# Design review: a minibinder for a gammaproteobacterial zinc-finger protein

The target is a transcription factor zinc-finger domain-containing protein from Gammaproteobacteria.

Target sequence: MKCPKCRTTDLKPTKIEDGLPVMGCPGCDGASLSLLYYRDWAERNEPVEQSDSFDADVTVENDAKTALSCPKCSKLMTKYSVSSEHKNRIDLCGFCDEAWLDGSEWTLLKSLELAHKLPKVFTDQWQRKVRDEKMESKKVDRLKRLVGESDTAKAVEIRDWLKNHDRKVAIVQFIGSE

Starting binder sequence: QRYPPVYRYGNEGLARRFIELFLERRGNPEYREQYEAVKDDPDFLPFYAYWLGRNAMSPEEDRELRRIVEAEARQ

The predicted pose of the binder on its target:
Amino acid sequence: MKCPKCRTTDLKPTKIEDGLPVMGCPGCDGASLSLLYYRDWAERNEPVEQSDSFDADVTVENDAKTALSCPKCSKLMTKYSVSSEHKNRIDLCGFCDEAWLDGSEWTLLKSLELAHKLPKVFTDQWQRKVRDEKMESKKVDRLKRLVGESDTAKAVEIRDWLKNHDRKVAIVQFIGSE
Amino acid sequence: QRYPPVYRYGNEGLARRFIELFLERRGNPEYREQYEAVKDDPDFLPFYAYWLGRNAMSPEEDRELRRIVEAEARQ
């Protein structure tokens, strides 16, 4: 079985946690993780304590956009976003139930308290959540560039105050009239 | 659901026998090398048996080898 990233390196047994063996690439430090065996491990073990903070932006360009083929069946894997705050995406083969993690992504999952909740990442609900958070962040960043941080913070507060206000339309019309 | 007994953590004897039976039949050098690297670590044996069953053999062969190994253990 060949590494899907390096394509010439054989995957070898290794561990990413005590009791959690995977097939790892000694060349790029990526790992193929069986979701069924992962689930057995997660049921037997206490949640891993949160590690030190992680800066995934340093490693994201290595793997976030590159299409990878499953090392078992050769079909293209689907990429799943882990967090709105990081560009990292985990590859999953839906036919084989094998996830591909780059060398930093397990540490990222632990820092986000997702190491025992990995299947959540692969749900439509989680992907919608991440997408919506990224869009919100882009809107906020765009406003910051136009009006600066202080005015943006005020605008966000006003928007959150009005979010579920049943008189929102009247208030917004008044604010805009002068 | 949990997988067959051969692949379950804590069943290292079954897993070892499954792997050894596979290696006796196939003789693949790459799988023997991997097994030699992991055979003394109980964390790896059920995982490696699972991995071989999923990646190195047909579903029919996997079922046959598991049946043989589990039958041996009942004796």
């Amino acid at each position: 079985m060949k590494c899907p990233k390096c394509r010439t390196t054989d995957l070898k047994p290794t561990k990413i946690e005590d009791g959690l063996p995977v097939m790892g690439c000694p060349g790029c430090d990526g790992a193929s993780l069986s979701l069924l065996y992962y689930r057995d491990w997660a049921e037997r073990n206490e949640p891993v304590e949160q590690s030190d903070s992680f800066d995934a932006d340093v490693t994201v360009e290595n793997d976030a956009k590159t299409a990878l083929s499953c090392p078992k069946c050769s079909k293209l894997m689907t990429k799943y976003s882990v967090s709105s705050e990081h560009k990292n995406r985990i590859d999953l083969c839906g036919f084989c139930d094998e996830a591909w993690l780059d060398g930093s992504e397990w540490t990222l999952l632990k820092s986000l308290e997702l190491a025992h909740k990995l299947p959540k990442v692969f749900t439509d609900q989680w992907q919608r959540k991440v997408r919506d958070e990224k869009m919100e962040s882009k809107k906020v960043d765009r406003l910051k560039r136009l009006v600066g941080e202080s005015d943006t913070a005020k605008a966000v507060e006003i928007r959150d105050w009005l979010k579920n206000h049943d008189r929102k339309v009247a208030i917004v019309q008044f604010i805009g009239s002068e | 659901q949990r997988y067959p007994p051969v692949y379950r953590y804590g069943n290292e004897g079954l897993a070892r026998r499954f792997i050894e039976l596979f290696l006796e039949r196939r003789g693949n050098p790459e799988y023997r090398e991997q097994y030699e690297a992991v055979k003394d670590d109980p964390d790896f044996l059920p995982f490696y048996a699972y991995w071989l069953g999923r990646n190195a053999m047909s579903p029919e062969e996997d079922r046959e080898l598991r049946r043989i190994v589990e039958a041996e253990a009942r004796q």

However plausible they look, all structures and binding effects described here are computed rather than measured.

## 1. Y to H at position 50

The starting design is the first reference. In its third helix, Y50 hydrogen-bonds to target S34, and this mutant replaces it with H.

The change is predicted to impair binding and is not kept. H50 cannot be placed reliably, so its contacts are unknown. The shorter ring may fail to reach target S34 as the tyrosine hydroxyl does.

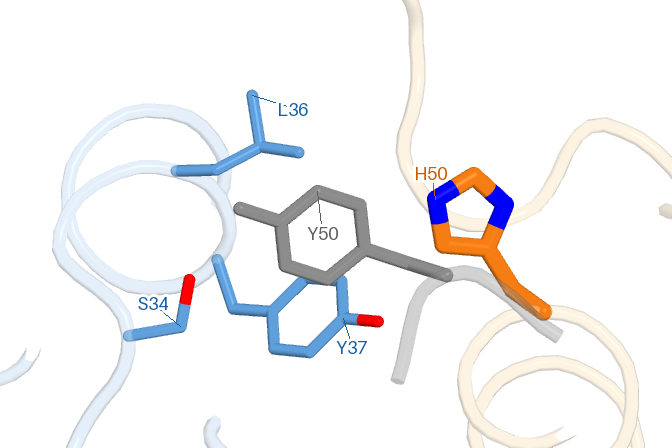
Y to H at binder position 50, with the old side chain in gray, the new one in orange and target S34, L36 and Y37 in blue. Each close-up shows one of several predicted models, with close polar atoms joined by dashes; the text goes by what most predictions agree on, which may be fewer bonds.

## 2. Y to L at position 3

Binder Y3, in the N-terminal loop, rests against target L36. Here it becomes L, which is smaller and purely aliphatic.

Predicted binding improves, and the mutant becomes the reference. L3 keeps target L36 and also reaches Y37 and D40 on the same helix, while binder Q1 gains a backbone hydrogen bond to target R39. A compact, branched side chain probably fits this helical surface better than a broad ring.

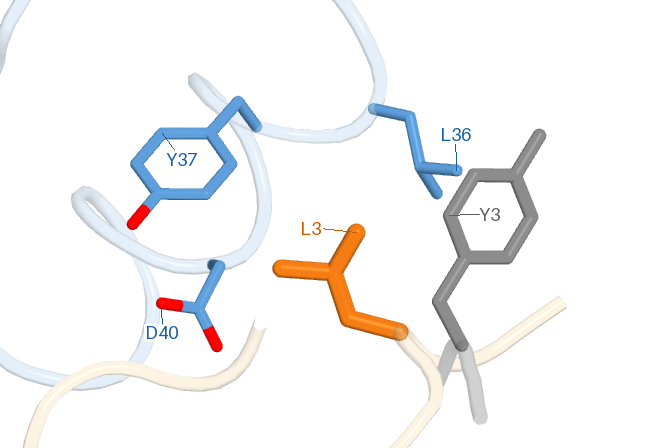
Y to L at binder position 3, beside target L36, Y37 and D40.

## 3. W to S at position 51

This mutant puts a small, polar S in place of binder W51, which lies against target M1 and M23 from the third helix.

Binding is predicted to stay about the same, so the reference keeps W51. S51 has no lasting contact with the target. Since losing the whole indole makes so little difference, its contact with the methionines seems to contribute little.

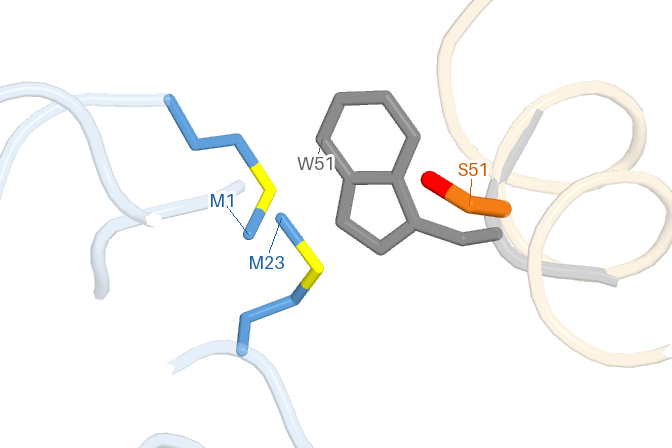
W to S at binder position 51, with target M1 and M23.

## 4. D to Q at position 43 and F to I at position 47

Both changes fall in the binder's third helix. D43 lies against target K15, forms a salt bridge with it and hydrogen-bonds to the backbone of target G19. Binder F47 covers target P21, V22, M23 and Y37, with a backbone hydrogen bond to Y37.

Together they are predicted to impair binding, and neither is kept. Q43 still touches and hydrogen-bonds to target K15 but offers no charge, and binder D41 also loses its salt bridge to that lysine. I47 touches only target P21. Lost charge pairing, poorer hydrophobic coverage or both could be responsible.

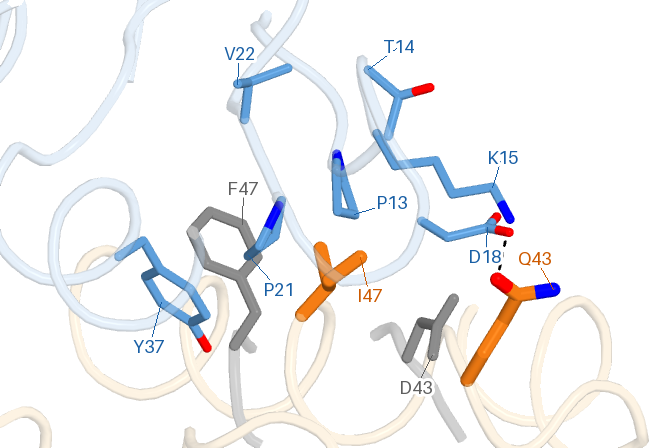
F to I at binder position 47 and D to Q at position 43, among target residues including K15, P21, V22 and Y37.

## 5. V to A at position 38 and W to I at position 51

Two hydrophobic binder residues shrink here. V38, in the second helix, touches target P13, and W51 touches target M1 and M23.

The pair leaves predicted binding essentially unchanged, and the reference stands. A38 makes no consistent contact, while I51 retains only target M23. This agrees with mutant 3 on position 51 and suggests that the V38 contact is also dispensable.

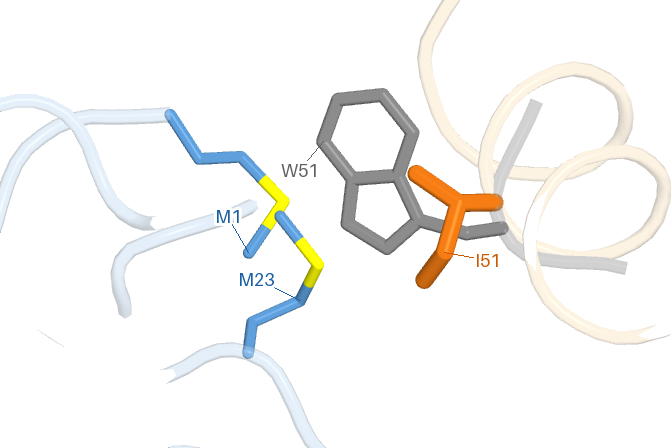
W to I at binder position 51, next to target M1 and M23.

## 6. Y to F at position 7 and Y to P at position 9

This mutant replaces two tyrosines in the binder's N-terminal loop. Y7 makes a backbone hydrogen bond to target Y37, and Y9 sits against target G19 and R44.

The changes are predicted to improve binding greatly, and both join L3 in the reference. F7 keeps the backbone bond, and P9 touches only target R44. Binder V38 loses target P13, and binder W51 loses target M1.

These contacts do not explain the gain. Proline restricts the backbone and may hold the loop in its bound shape, or position 7 may do better without a hydroxyl. Neither change is tested alone, so the credit belongs to the pair.

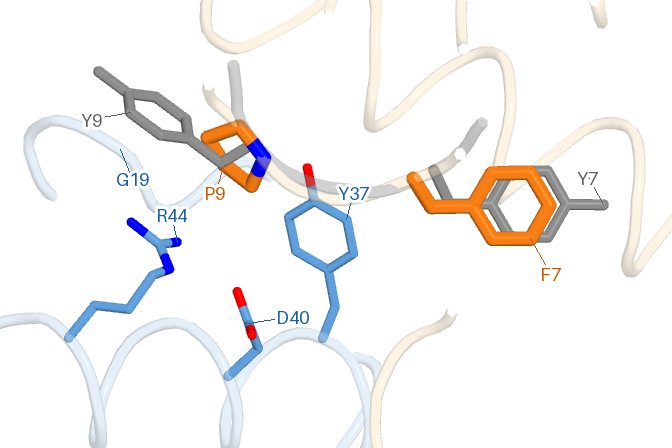
Y to P at binder position 9 and Y to F at position 7, with target G19, Y37, D40 and R44.

## 7. R to P at position 2 and Y to F at position 48

Of the binder residues replaced here, R2 in the N-terminal loop only grazes target L36, and Y48 in the third helix has no persistent target contact.

Predicted binding is severely impaired, and the reference is retained. Neither P2 nor F48 settles against the target. Binder V38 regains target P13, and binder W51 and N55 pack against target M1, so the contacts give no reason for the loss. Proline may distort the loop, or the R2 charge or Y48 hydroxyl may support the binder's own structure.

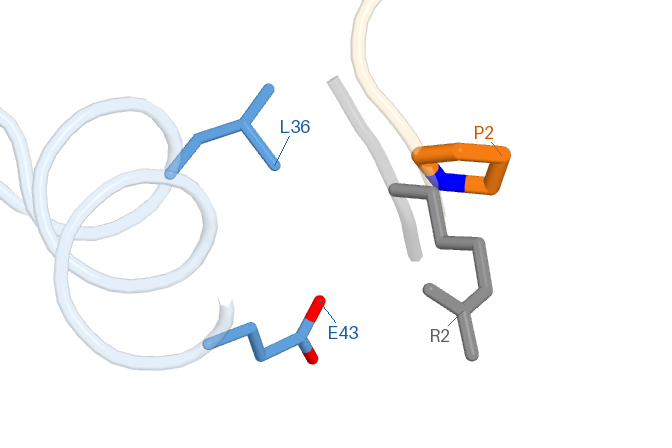
R to P at binder position 2, shown with target L36 and E43.

## 8. L to E at position 3

Binder L3 nestles against target L36, Y37 and D40. This mutant gives the position a negatively charged E.

The change is predicted to impair binding sharply, so L3 stays. E3 touches only target L36. The backbone bond from binder F7 to target Y37 disappears, as does a salt bridge from binder R54 to target E98. Added packing by binder V38, W51 and N55 does not compensate.

A carboxylate is probably unwelcome beside target D40 and costly to bury against L36 and Y37. Taken with mutant 2, this points to a medium-sized hydrophobic side chain.

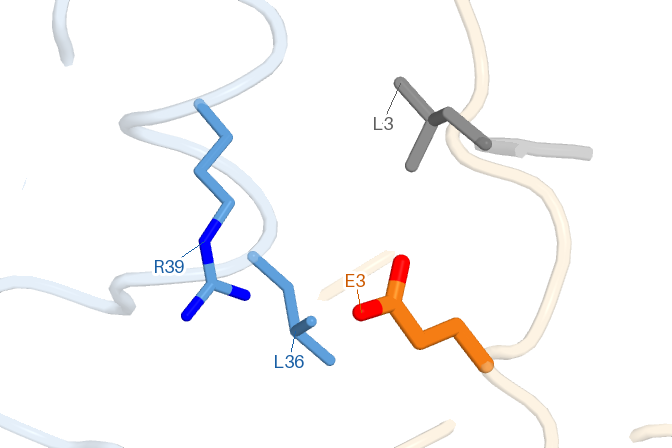
L to E at binder position 3, with the old binder laid onto the new pose near target L36 and R39.

## 9. N to K at position 55

In the third helix, binder N55 brushes target M1 and K72. It is changed to the longer, positively charged K.

A large impairment of binding is predicted, and the change is dropped. K55 packs against target M1 and K72 and hydrogen-bonds to the backbone of target P71 and K72. Binder W51 regains target M1, but binder F7 loses its backbone bond to target Y37. Accommodating a longer side chain may shift the binder at the loop's expense, and the like charge of target K72 could add to the cost.

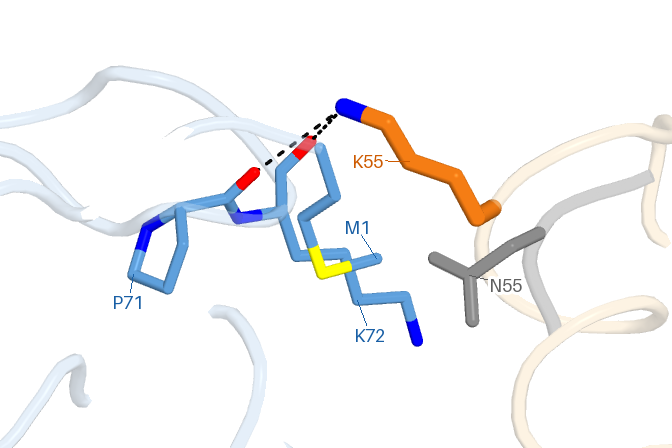
N to K at binder position 55, alongside target M1, P71 and K72.

## 10. R to P at position 2 and D to E at position 43

Binder R2, in light contact with target L36, again becomes P, while binder D43 is lengthened to E. D43 touches target K15 and G19, with a salt bridge to the first and a hydrogen bond to the backbone of the second.

This combination is predicted to impair binding greatly and is not adopted. E43 preserves all those interactions, and P2 has no stable contact. Binder V38, Y50 and W51 gain packing, but binder F7 loses its bond to target Y37. Because mutant 7 shares P2 and fares similarly, the proline is the likelier cause, although neither mutant isolates it.

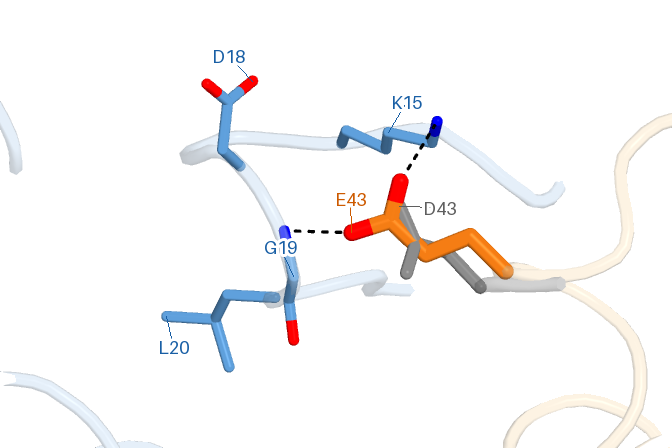
D to E at binder position 43, with target K15, D18, G19 and L20.

## 11. F to R at position 7 and N to E at position 55

Charges replace two neutral binder residues: F7, whose backbone bonds to target Y37, and N55, which skims target M1 and K72.

Binding is predicted to be strongly impaired, leaving the reference as it is. The model is too uncertain to assign contacts to either R7 or E55. The loop may depend on an aromatic ring at position 7, but that effect cannot be separated from the change at position 55.

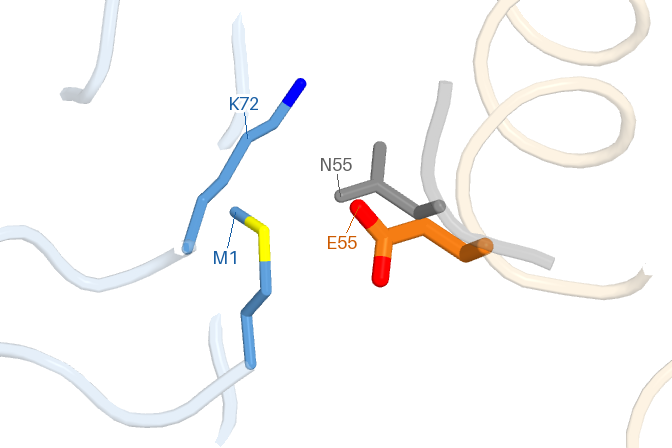
N to E at binder position 55, near target M1 and K72.

## 12. F to L at position 44

From the third helix, binder F44 lies across the target strand residues P13, T14, K15 and P21. This mutant trades its ring for the branched chain of L.

The change is predicted to improve binding, and L44 enters the reference. It touches the same target residues, and binder Q34, V38 and F47 now all pack against target P13. The smaller side chain plausibly lets the second and third helices settle closer to the strands.

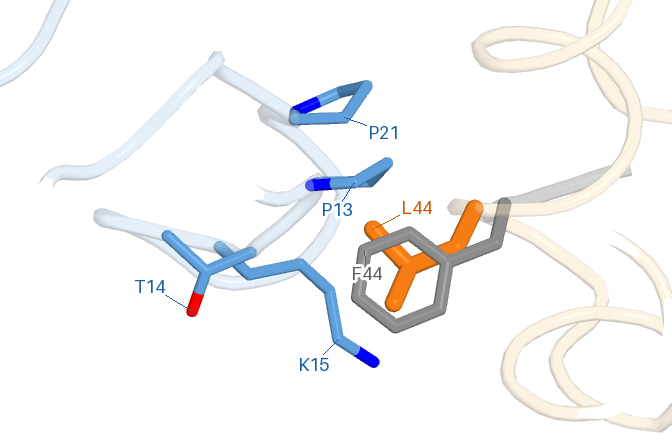
F to L at binder position 44, against target P13, T14, K15 and P21.

## 13. N to E at position 55

Binder N55 still makes only glancing contact with target M1 and K72. This time its change to E is made alone.

The mutant is predicted to impair binding, so N55 remains. E55 packs against both target residues, and binder D43 gains a hydrogen bond to the backbone of target G19. However, binder Q34 loses target P13 and binder L44 loses target P21. Since K and E both do worse than N, charge sign alone is an unlikely explanation. A long, charged side chain here may pull the binder away from better contacts elsewhere.

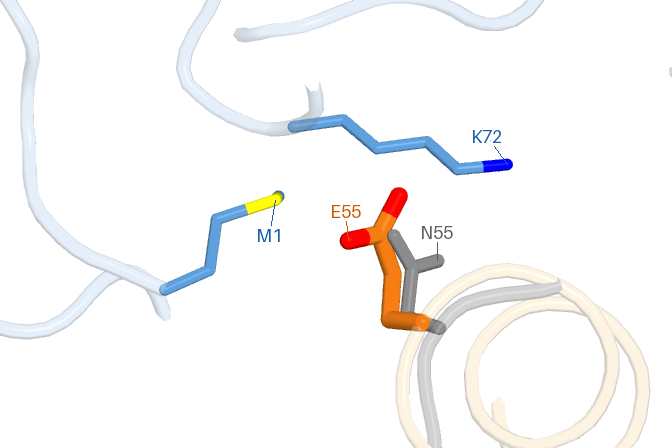
N to E at binder position 55, drawn with target M1 and K72.

## 14. D to H at position 43 and F to I at position 47

Binder D43, here changed to H, touches target K15 and G19 and forms a salt bridge with K15, though it lies near the like-charged target D18. Binder F47, changed to I, spans target P13, P21, V22, M23 and Y37 and has a backbone bond to Y37.

The prediction is a severe impairment of binding, and both changes are set aside. Neither new residue has a dependable modelled position. Mutant 4 suggests that I47 covers too little surface, and a largely neutral histidine would not replace the salt bridge.

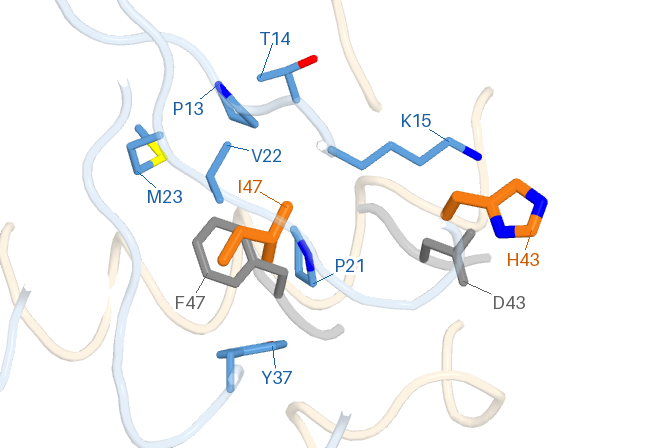
F to I at binder position 47 and D to H at position 43, with target residues including P13, K15, P21, M23 and Y37.

## 15. D to Y at position 43 and L to M at position 44

This mutant changes neighbors in the binder's third helix. D43 pairs with target K15 and touches target G19, while L44 covers target P13, T14, K15 and P21.

Together the changes are predicted to impair binding heavily, and the reference holds. Y43 touches only target G19. M44 keeps the leucine's partners, although binder F47 loses target P13. The missing salt bridge is the most evident explanation, but a more flexible methionine may also contribute.

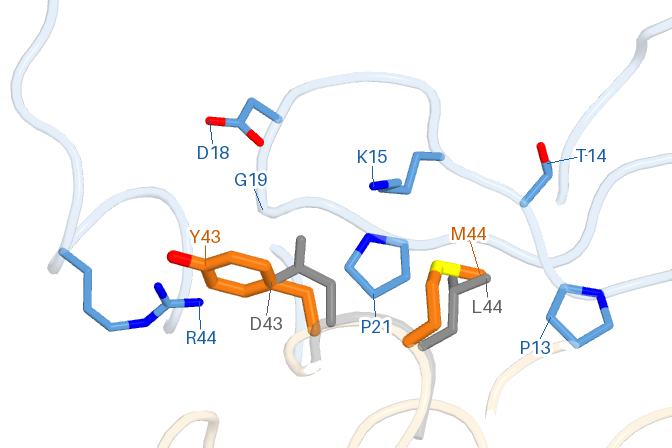
L to M at binder position 44 and D to Y at position 43, with target residues including P13, K15, D18, G19 and P21.

## The best design and what the target favors

Mutant 12 is the best design overall, with predicted binding greatly improved over the start. It carries Y to L at position 3, Y to F at position 7, Y to P at position 9 and F to L at position 44, and its interface is modelled with confidence.

Final binder sequence: QRLPPVFRPGNEGLARRFIELFLERRGNPEYREQYEAVKDDPDLLPFYAYWLGRNAMSPEEDRELRRIVEAEARQ

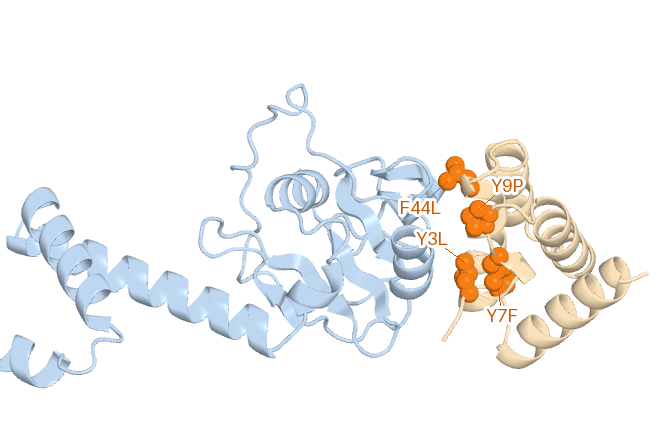
The whole final complex, with the target in pale blue, the binder in pale orange and the side chains that differ from the start as orange spheres.

Along the target helix from L36 to R44, the predictions favor a binder loop with a compact hydrophobic L3 and the pair F7 and P9. The backbone bond from binder F7 to target Y37 appears worth preserving, since several of the poorest mutants lose it.

On the target strands, they favor an aliphatic binder L44 over target P13 and P21. They also support an aromatic F47 reaching target M23 and Y37, and an acid at binder position 43 joining D41 at target K15, though positions 43 and 47 are only changed in combinations. Binder Y50, bonded to target S34, is preferred to H. Binder R54 pairs with target E98 but is untested, while binder positions 38 and 51 tolerate smaller side chains.

The predictions argue against an acid at binder position 3 and against K or E at position 55. With less certainty, they also disfavor P at position 2, R at position 7, I at position 47 and loss of the charge at position 43. Overall, they favor a close fit to the target's helix and strands over extra contact around its M1 and K72.